# Shaping a helical minibinder against a Nostoc protein

The target is a low-complexity protein from Nostoc, possibly just one domain of it: MDVEELLQRYAAGERDFSFINIEGSDELYRANLSGINLSNSSLGEIFMEGSNLSGANLKGTQLGQTCLRNTSLRGADLTGADLRHANLDGADLTDAKLTNACLRNVVMRGANLTDADLTGAEIEFIQEMVKDSIFCRTIMPDGSIYNGTI

The starting binder has 91 residues: MTLREQWIQKNLELYDMRSDAYDELRDLYDELNALKDIQKKYGLEKDPEVNGMKEDVLSQIDAVTRVKKFIDRKMAEVYEIIMEIIKEENQ

The predicted pose of the binder on its target:
């Protein structure tokens, strides 16, 4: 499926785009996709900077090497999503479910992880890669609740 | 500087290069969208000059995307080195 078709169908009221493939080079730059169901879809390497994915169902979605800078992911369900090498700088992950997500080599400087659930997520917290992020009532990969900076 | 710190610095340099590519992509997509807006406003969807300008922008997007993909591969390689160093330090 190409991005133009997806955006047209979304504007027409469709929300179920599970199990689709969008190839790299396509872009969803500053797109409004709130509440979209992209579960088990493949969006690897796509440029999505500034997009609104609030409340999106992203369970099991392939998001490796994506640019998600300044994206709203408030309340999004990223359970089991593959975010390897993604850029989440400035992303709003408030209330996001990242349970069992793969976050290897993710950068998220200035991201908001307030009330986010990282239980079981695969991530190494390297200070420079998460600098200025907000961890407030954030459930960490081991299940503990964290408030502070790393 | 420790070996871990040296490799983390290399990863951050690659990260900054990728961020520059992302900044360039943002600007190119803004230009592409401006051309699409002109086409819609003035009914120029089939105008060969505007379509030629869009093709030029798309070609630049492709070139920057290839650079970004090269950097992604290098970042993945460097990250695995960092993880091996951390693993050795924890033994």
């Amino acid at each position: 499926m190409d991005v133009e078709e997806l955006l047209q169908r979304y504007a027409a009221g469709e929300r179920d785009f599970s199990f689709i493939n969008i190839e790299g080079s396509d872009e969803l730059y500053r797109a409004n996709l709130s509440g979209i169901n992209l579960s088990n879809s493949s969006l690897g390497e796509i440029f999505m900077e500034g997009s609104n994915l609030s409340g999106a169902n992203l369970k099991g979605t392939q998001l490796g090497q994506t640019c998600l800078r300044n994206t709203s992911l408030r309340g999004a369900d990223l359970t089991g999503a593959d975010l390897r090498h993604a850029n989440l700088d400035g992303a709003d992950l408030t209330d996001a479910k990242l349970t069992n997500a793969c976050l290897r080599n993710v950068v998220m400087r200035g991201a908001n992880l307030t009330d986010a659930d990282l239980t079981g997520a695969e991530i190494e917290f390297i200070q420079e890669m998460v600098k200025d992020s907000i961890f407030c009532r954030t459930i960490m990969p081991d299940g503990s609740i964290y408030n502070g900076t790393i | 500087m420790t070996l871990r710190e040296q490799w983390i610095q290399k990863n951050l340099e690659l990260y900054d290069m990728r961020s520059d590519a992302y900044d360039e992509l943002r600007d190119l997509y803004d230009e592409l969208n401006a051309l699409k807006d002109i086409q819609k406003k003035y009914g120029l969807e089939k105008d060969p000059e505007v379509n030629g300008m869009k093709e030029d922008v798309l070609s630049q997007i492709d070139a920057v995307t290839r650079v970004k993909k090269f950097i992604d591969r290098k970042m993945a390689e460097v990250y695995e080195i960092i993880m091996e160093i951390i693993k050795e330090e924890n033994q």

The site is made mostly of target loops. Phe47, Cys67, His85 and Val107 offer surfaces to rest against, among polar and charged residues such as Glu45, Gln65, Arg69, Arg104 and Asn105. Glu128 and Met129 lie in a helix at one end. The binder meets this surface with two helices, helix 1 and helix 2.

Every structure and every change in binding described here is a computed prediction, not a measurement. Each round mutates the running best, initially the starting binder, and is compared with it.

## Contacts along both helices

Round 1 makes the mutation D72T in helix 2, where the binder's Asp72 rests against the target's Gln65. Is it predicted to help, hurt or be neutral?

It is neutral, and the running best stays. Thr72 also lies against Gln65, while binder Arg26 loses its salt bridge to target Glu49 but escapes the like charge of target Arg69. This contact apparently does not need an acid.

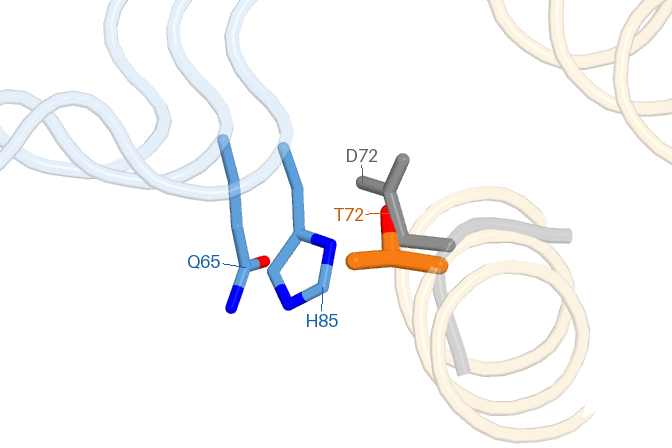
D72T beside target Gln65 and His85, with the old side chain gray, the new one orange and target residues blue. In every panel, a dashed line is a polar contact in that particular model; the description keeps to bonds found in a majority of the models.

Round 2 tries R18F in helix 1, where the binder's Arg18 donates a hydrogen bond to the backbone of target His85. Does this reduce predicted binding?

Yes, and the mutation is dropped. Phe18 leans on target Gln65 and cannot make that hydrogen bond, and several salt bridges shift or disappear elsewhere. A rigid, bulky ring may fit poorly between these polar loops.

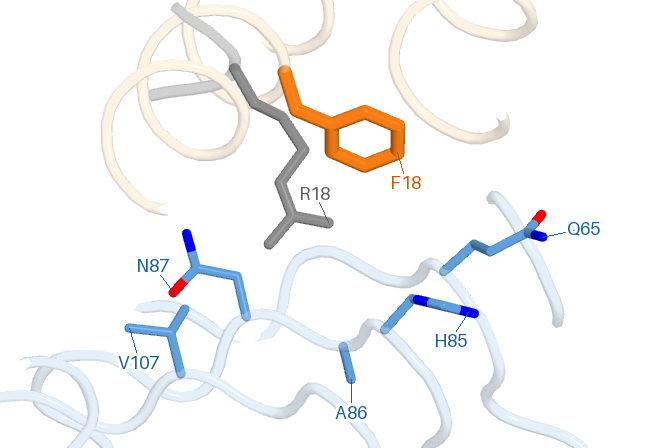
R18F with target Gln65, His85, Ala86, Asn87 and Val107.

Round 3 introduces Y79L in helix 2, where the binder's Tyr79 lies across target Arg104 and Asn105. Is the modelled result a gain, a loss or neutral?

It is a loss, so Tyr79 stays. Leucine touches Asn105 and target Met129 but gives up Arg104, and binder Ile8 and Asp72 lose their contacts too. A flat ring probably covers the arginine better than a shorter, branched hydrocarbon can.

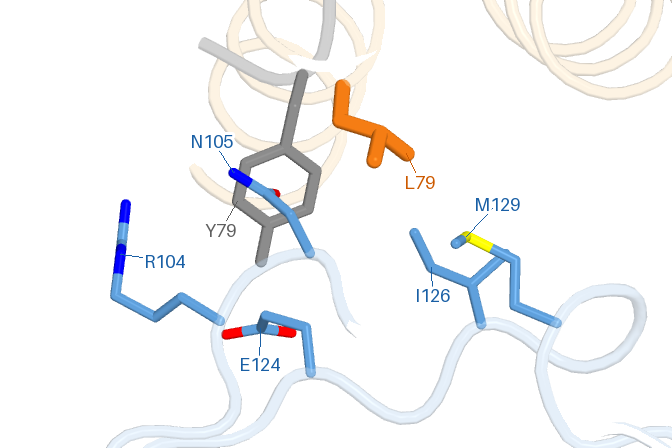
Y79L with target Arg104, Asn105, Glu124, Ile126 and Met129.

Round 4 makes K69Q, removing the helix 2 lysine that forms a salt bridge with target Glu45. How would you characterise the predicted binding?

It is essentially unchanged, and the mutation is not kept. Gln69 has no lasting contact with the target, so the bridge appears dispensable. Exposed ion pairs often contribute little, because water solvates both charges well.

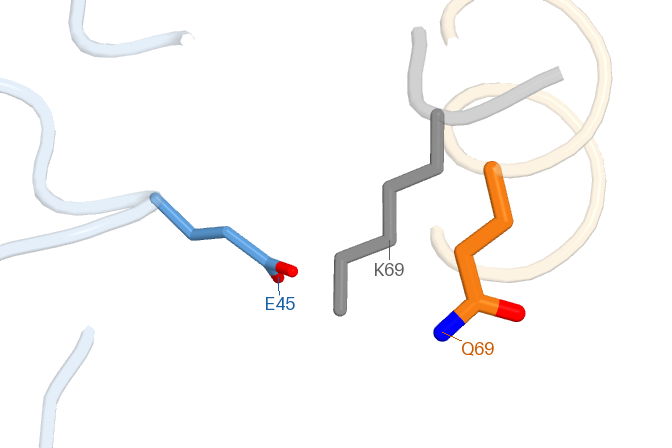
K69Q with target Glu45.

Round 5 tests D30L in helix 1, where the binder's Asp30 touches and hydrogen-bonds to the target's Tyr29. What is the computed verdict?

It is neutral, leaving the running best in place. Leu30 finds no consistent partner, and the salt bridges from binder Arg26 and Lys69 also lapse. This edge of the interface seems to carry little weight.

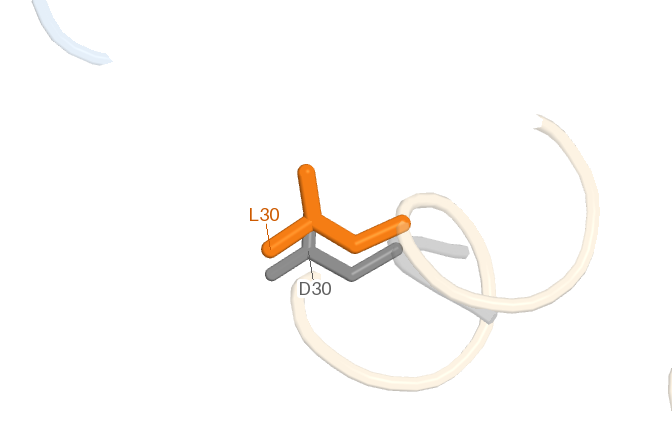
D30L, with the old binder overlaid on the new pose and no target residue near enough to draw.

## Near the target's His85 and Arg104

Round 6 combines R18L and Y79D. The binder's Arg18 bonds to the backbone of target His85, and its Tyr79 covers target Arg104 and Asn105. Before ordering this variant, should you expect binding to suffer?

No, the prediction is about level, and neither mutation is carried forward. Leu18 makes no stable contact. Asp79 touches His85, forms a salt bridge with Arg104 and hydrogen-bonds to Asn105. These polar bonds may stand in for the ring, and the bond from Arg18 may be dispensable, but the pairing hides each mutation's own effect.

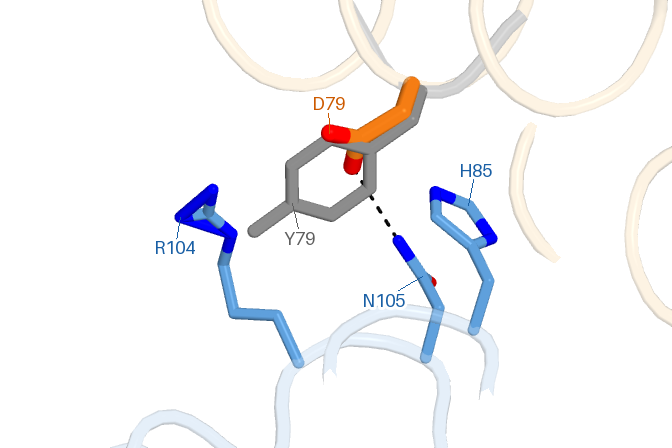
Y79D with target His85, Arg104 and Asn105, the old binder overlaid on the new pose.

Round 7 makes Y79V alone, again replacing the binder ring that lies over target Arg104 and Asn105. Should it help, hurt or leave predicted binding alone?

It hurts, and is discarded. Val79 touches target His85 and Asn105 but not Arg104, which also loses its salt bridge with binder Glu80. Leucine and valine both let go of Arg104 whereas aspartate engages it, suggesting that this arginine needs a partner at position 79.

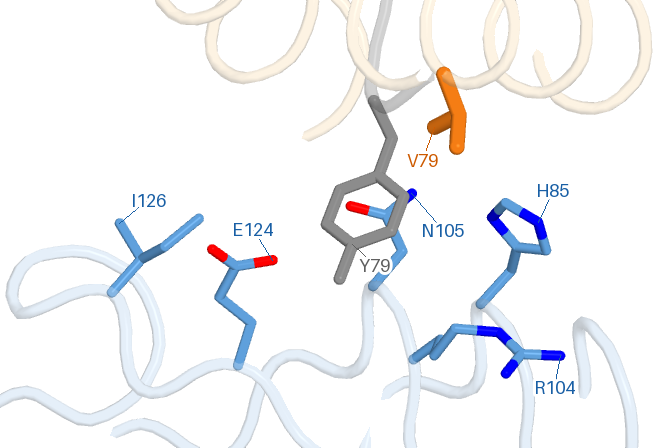
Y79V with target His85, Arg104, Asn105, Glu124 and Ile126.

## The first turns of helix 1

Round 8 tries Y15F. The binder's Tyr15 hydrogen-bonds to target Asp89 and rests on target Val107 and Arg109. Does removing its hydroxyl reduce predicted binding?

No, it increases it, and Y15F enters the running best. Phe15 keeps Val107 and now meets target His85, Asn87 and Asn105, while binder Ile86 picks up target Ile126. Freed from the bond to Asp89, the ring can probably settle more snugly, with no hydroxyl to strip of water.

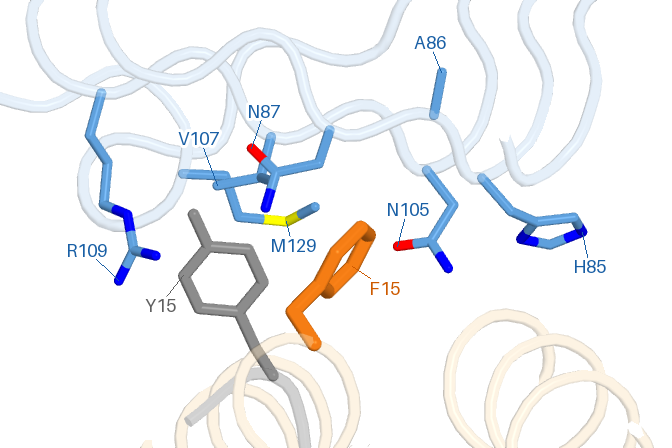
Y15F with target His85, Ala86, Asn87, Asn105, Val107, Arg109 and Met129.

Round 9 introduces E5H into the Phe15 design, where the binder's Glu5 sits near the like charge of target Glu128. Would you label the predicted effect a gain, a loss or neutral?

It is neutral, so Glu5 remains. His5 replaces the repulsion with a hydrogen bond to Glu128. That looks favorable, but near the end of the helix both interactions may be too exposed to matter.

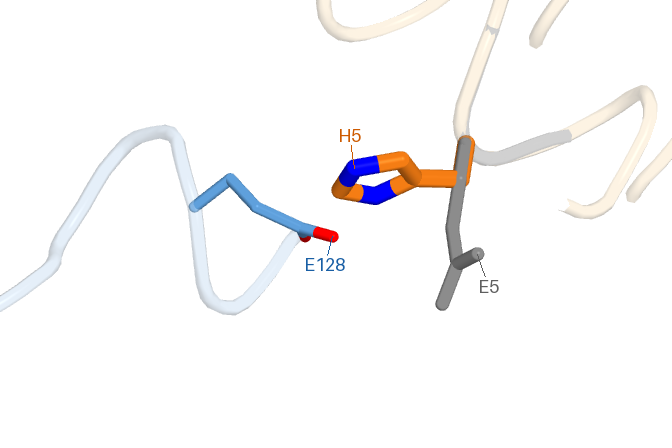
E5H with target Glu128.

## Around the target's Gln65 and Phe47

Round 10 pairs D72N with A76K in helix 2. The binder's Asp72 touches target Gln65 and lies near the negative charge of target Glu45, while its Ala76 only grazes target His85. What happens to modelled binding?

It improves, and both mutations join Y15F in the running best. Asn72 keeps the Gln65 contact and adds a hydrogen bond to it involving backbone, and Lys76 lies against His85. Binder Tyr22 gains target Ile46, and binder Tyr79 gains His85 and a hydrogen bond to target Glu124. Relief of repulsion and a longer reach could both contribute, though neither mutation can be credited alone. Removing the charge with threonine in round 1 was not enough.

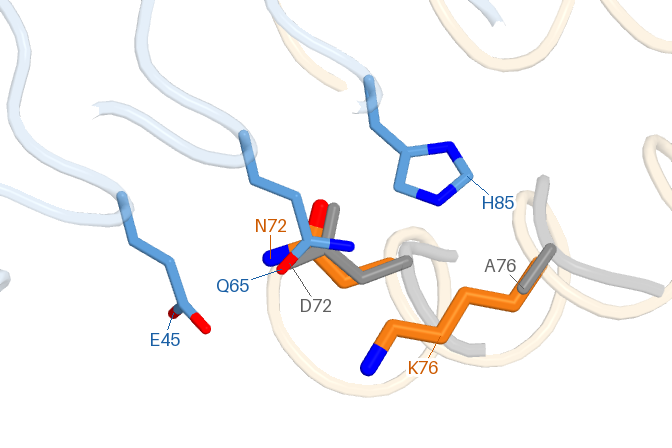
D72N and A76K with target Glu45, Gln65 and His85.

Round 11 makes S19N in helix 1, where the binder's Ser19 just brushes target Arg69 and Asn87. What verdict does the prediction give?

It is detrimental, and Ser19 stays. Asn19 presses against Arg69 and hydrogen-bonds to Asn87, so the contacts do not explain the loss. Crowding, or the cost of partly burying an amide, is possible.

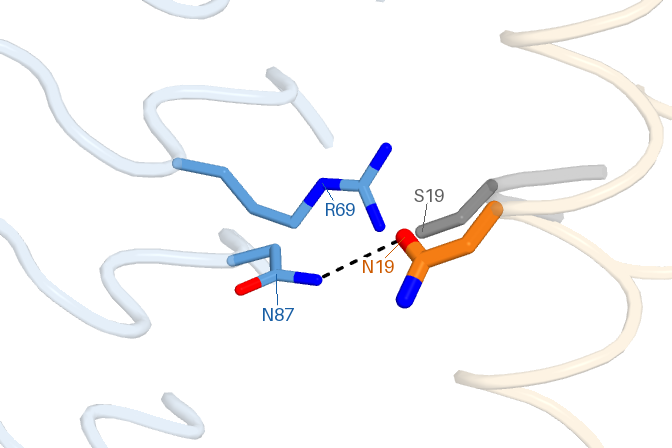
S19N with target Arg69 and Asn87.

Round 12 combines Y22F and Y79F. The binder's Tyr22 touches target Glu45, Ile46, Phe47 and Cys67 and hydrogen-bonds to the Glu45 backbone. Its Tyr79 touches target His85, Arg104, Asn105 and Glu124, hydrogen-bonding to the last. Would you expect losing both hydroxyls to weaken binding?

No, the computed result is essentially neutral, and the tyrosines are retained. Both hydrogen bonds vanish, but Phe22 keeps the same neighbors and Phe79 keeps all except His85, while binder Ser19 and Lys68 gain hydrogen bonds. The rings seem to matter more than their hydroxyls, although opposing effects could cancel.

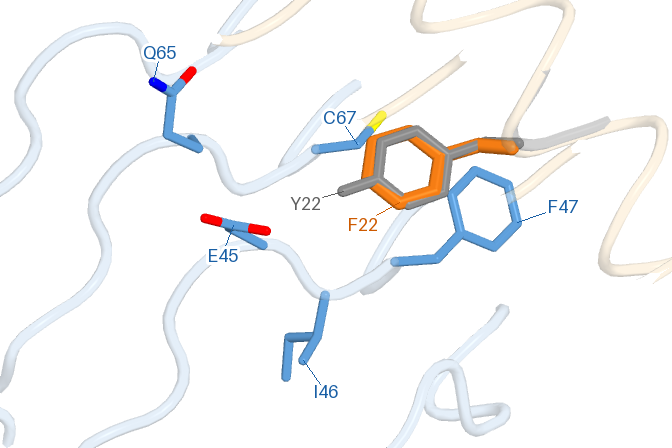
Y22F with target Glu45, Ile46, Phe47, Gln65 and Cys67.

Round 13 tests Y29N in helix 1, where the binder's Tyr29 now hydrogen-bonds to the backbone of target Ser25. Does it help, hurt or make no difference in the prediction?

It makes little difference and is not adopted. Asn29 touches and hydrogen-bonds to target Asp26, whose charge also comes near binder Asp30. One polar contact replaces another on what appears to be a tolerant rim.

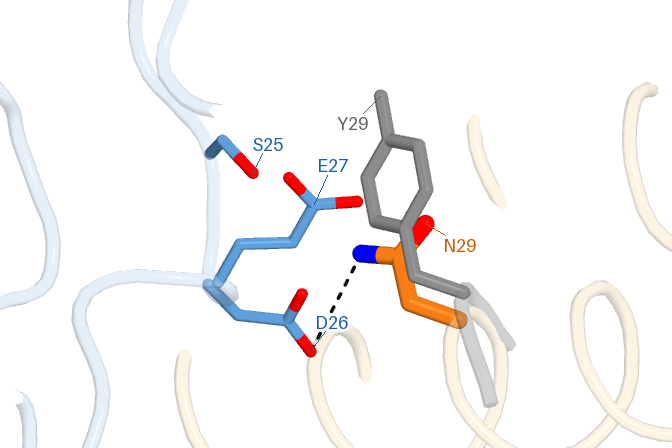
Y29N with target Ser25, Asp26 and Glu27.

## Beside the target's His85

Round 14 makes R18K. The binder's Arg18 lies against target Gln65 and bonds to the backbone of target His85. Does the mutation reduce predicted binding?

No, binding is predicted to hold, and the running best stays. Lys18 bonds to the Gln65 backbone instead. With lysine tolerated, and leucine too alongside Y79D, the penalty for phenylalanine more likely reflects its shape than the missing bond to His85.

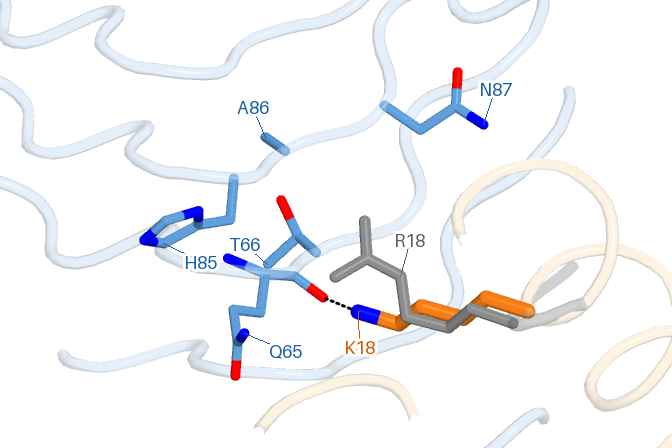
R18K with target Gln65, Thr66, His85, Ala86 and Asn87.

Round 15 introduces M75Q in helix 2, where the binder's Met75 rests on target His85. Is this a predicted gain, a loss or neutral?

It is neutral, so the mutation is set aside. Gln75 only skims target Gln65, His85 and Asn105. Methionine's contact was probably a modest one, since loosening it costs so little.

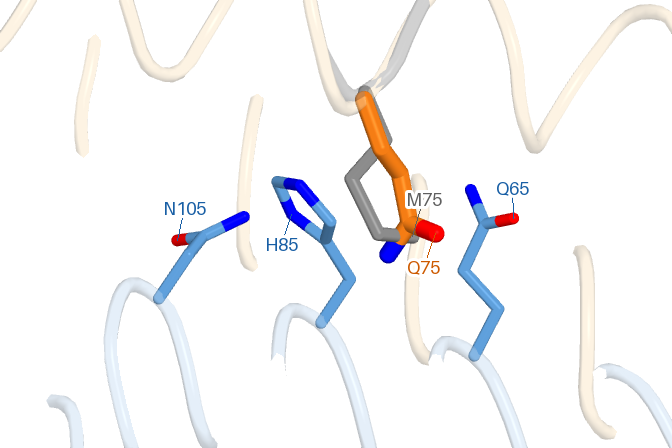
M75Q with target Gln65, His85 and Asn105.

Round 16 tries M75I, replacing the same binder methionine against target His85. How would you describe the modelled outcome?

Predicted binding improves, and M75I is kept. Ile75 still lies against His85. Elsewhere, binder Leu12 gains target Glu128 and Met129, and binder Tyr22 gains target Arg69. Binder Ile8 loses its contacts, and Glu5 leaves the like charge of Glu128. A compact, branched side chain may seat the helices better than flexible methionine or glutamine, though the local contact alone does not explain the gain.

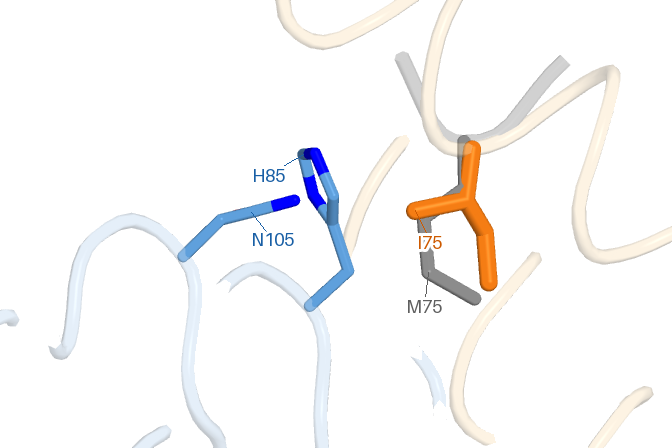
M75I with target His85 and Asn105.

## The assembled interface

The best design overall carries Y15F, D72N, M75I and A76K: MTLREQWIQKNLELFDMRSDAYDELRDLYDELNALKDIQKKYGLEKDPEVNGMKEDVLSQIDAVTRVKKFINRKIKEVYEIIMEIIKEENQ

It is predicted to bind far better than the starting design, and its interface is modelled with confidence.

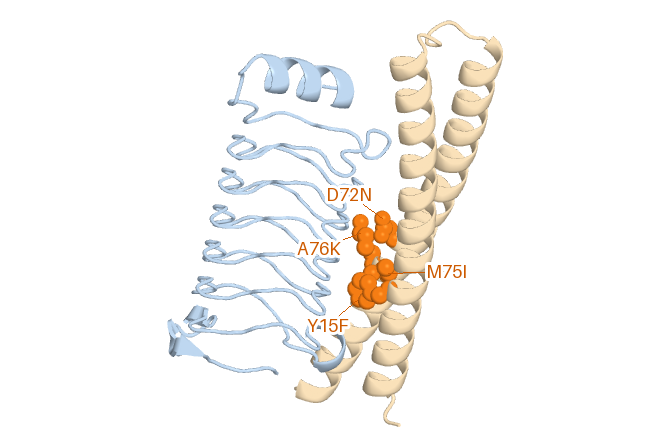
The final complex, with the target pale blue, the binder pale orange and the side chains that differ from the start as orange spheres.

## What this target wants from a binder

The predictions favor aromatic rings at binder positions 15, 22 and 79. Phenylalanine is preferred to tyrosine at 15, where it finally rests on target Asn105, Val107 and Met129. Position 22 covers target Phe47 and Cys67, and position 79 covers target Arg104 and Asn105. Tyrosine and phenylalanine perform similarly when both are swapped together, and aspartate at 79 is tolerated in combination with R18L.

Around target Gln65 and His85, the predictions favor isoleucine at binder position 75 and the pairing of Asn72 with Lys76. Arginine or lysine serves at 18, and the small serine suits 19.

They argue against leucine or valine at 79, phenylalanine at 18 and asparagine at 19. The mutations tried at binder positions 5, 29, 30 and 69 change little, so an extra hydrogen bond or salt bridge is not by itself a reason to expect tighter binding.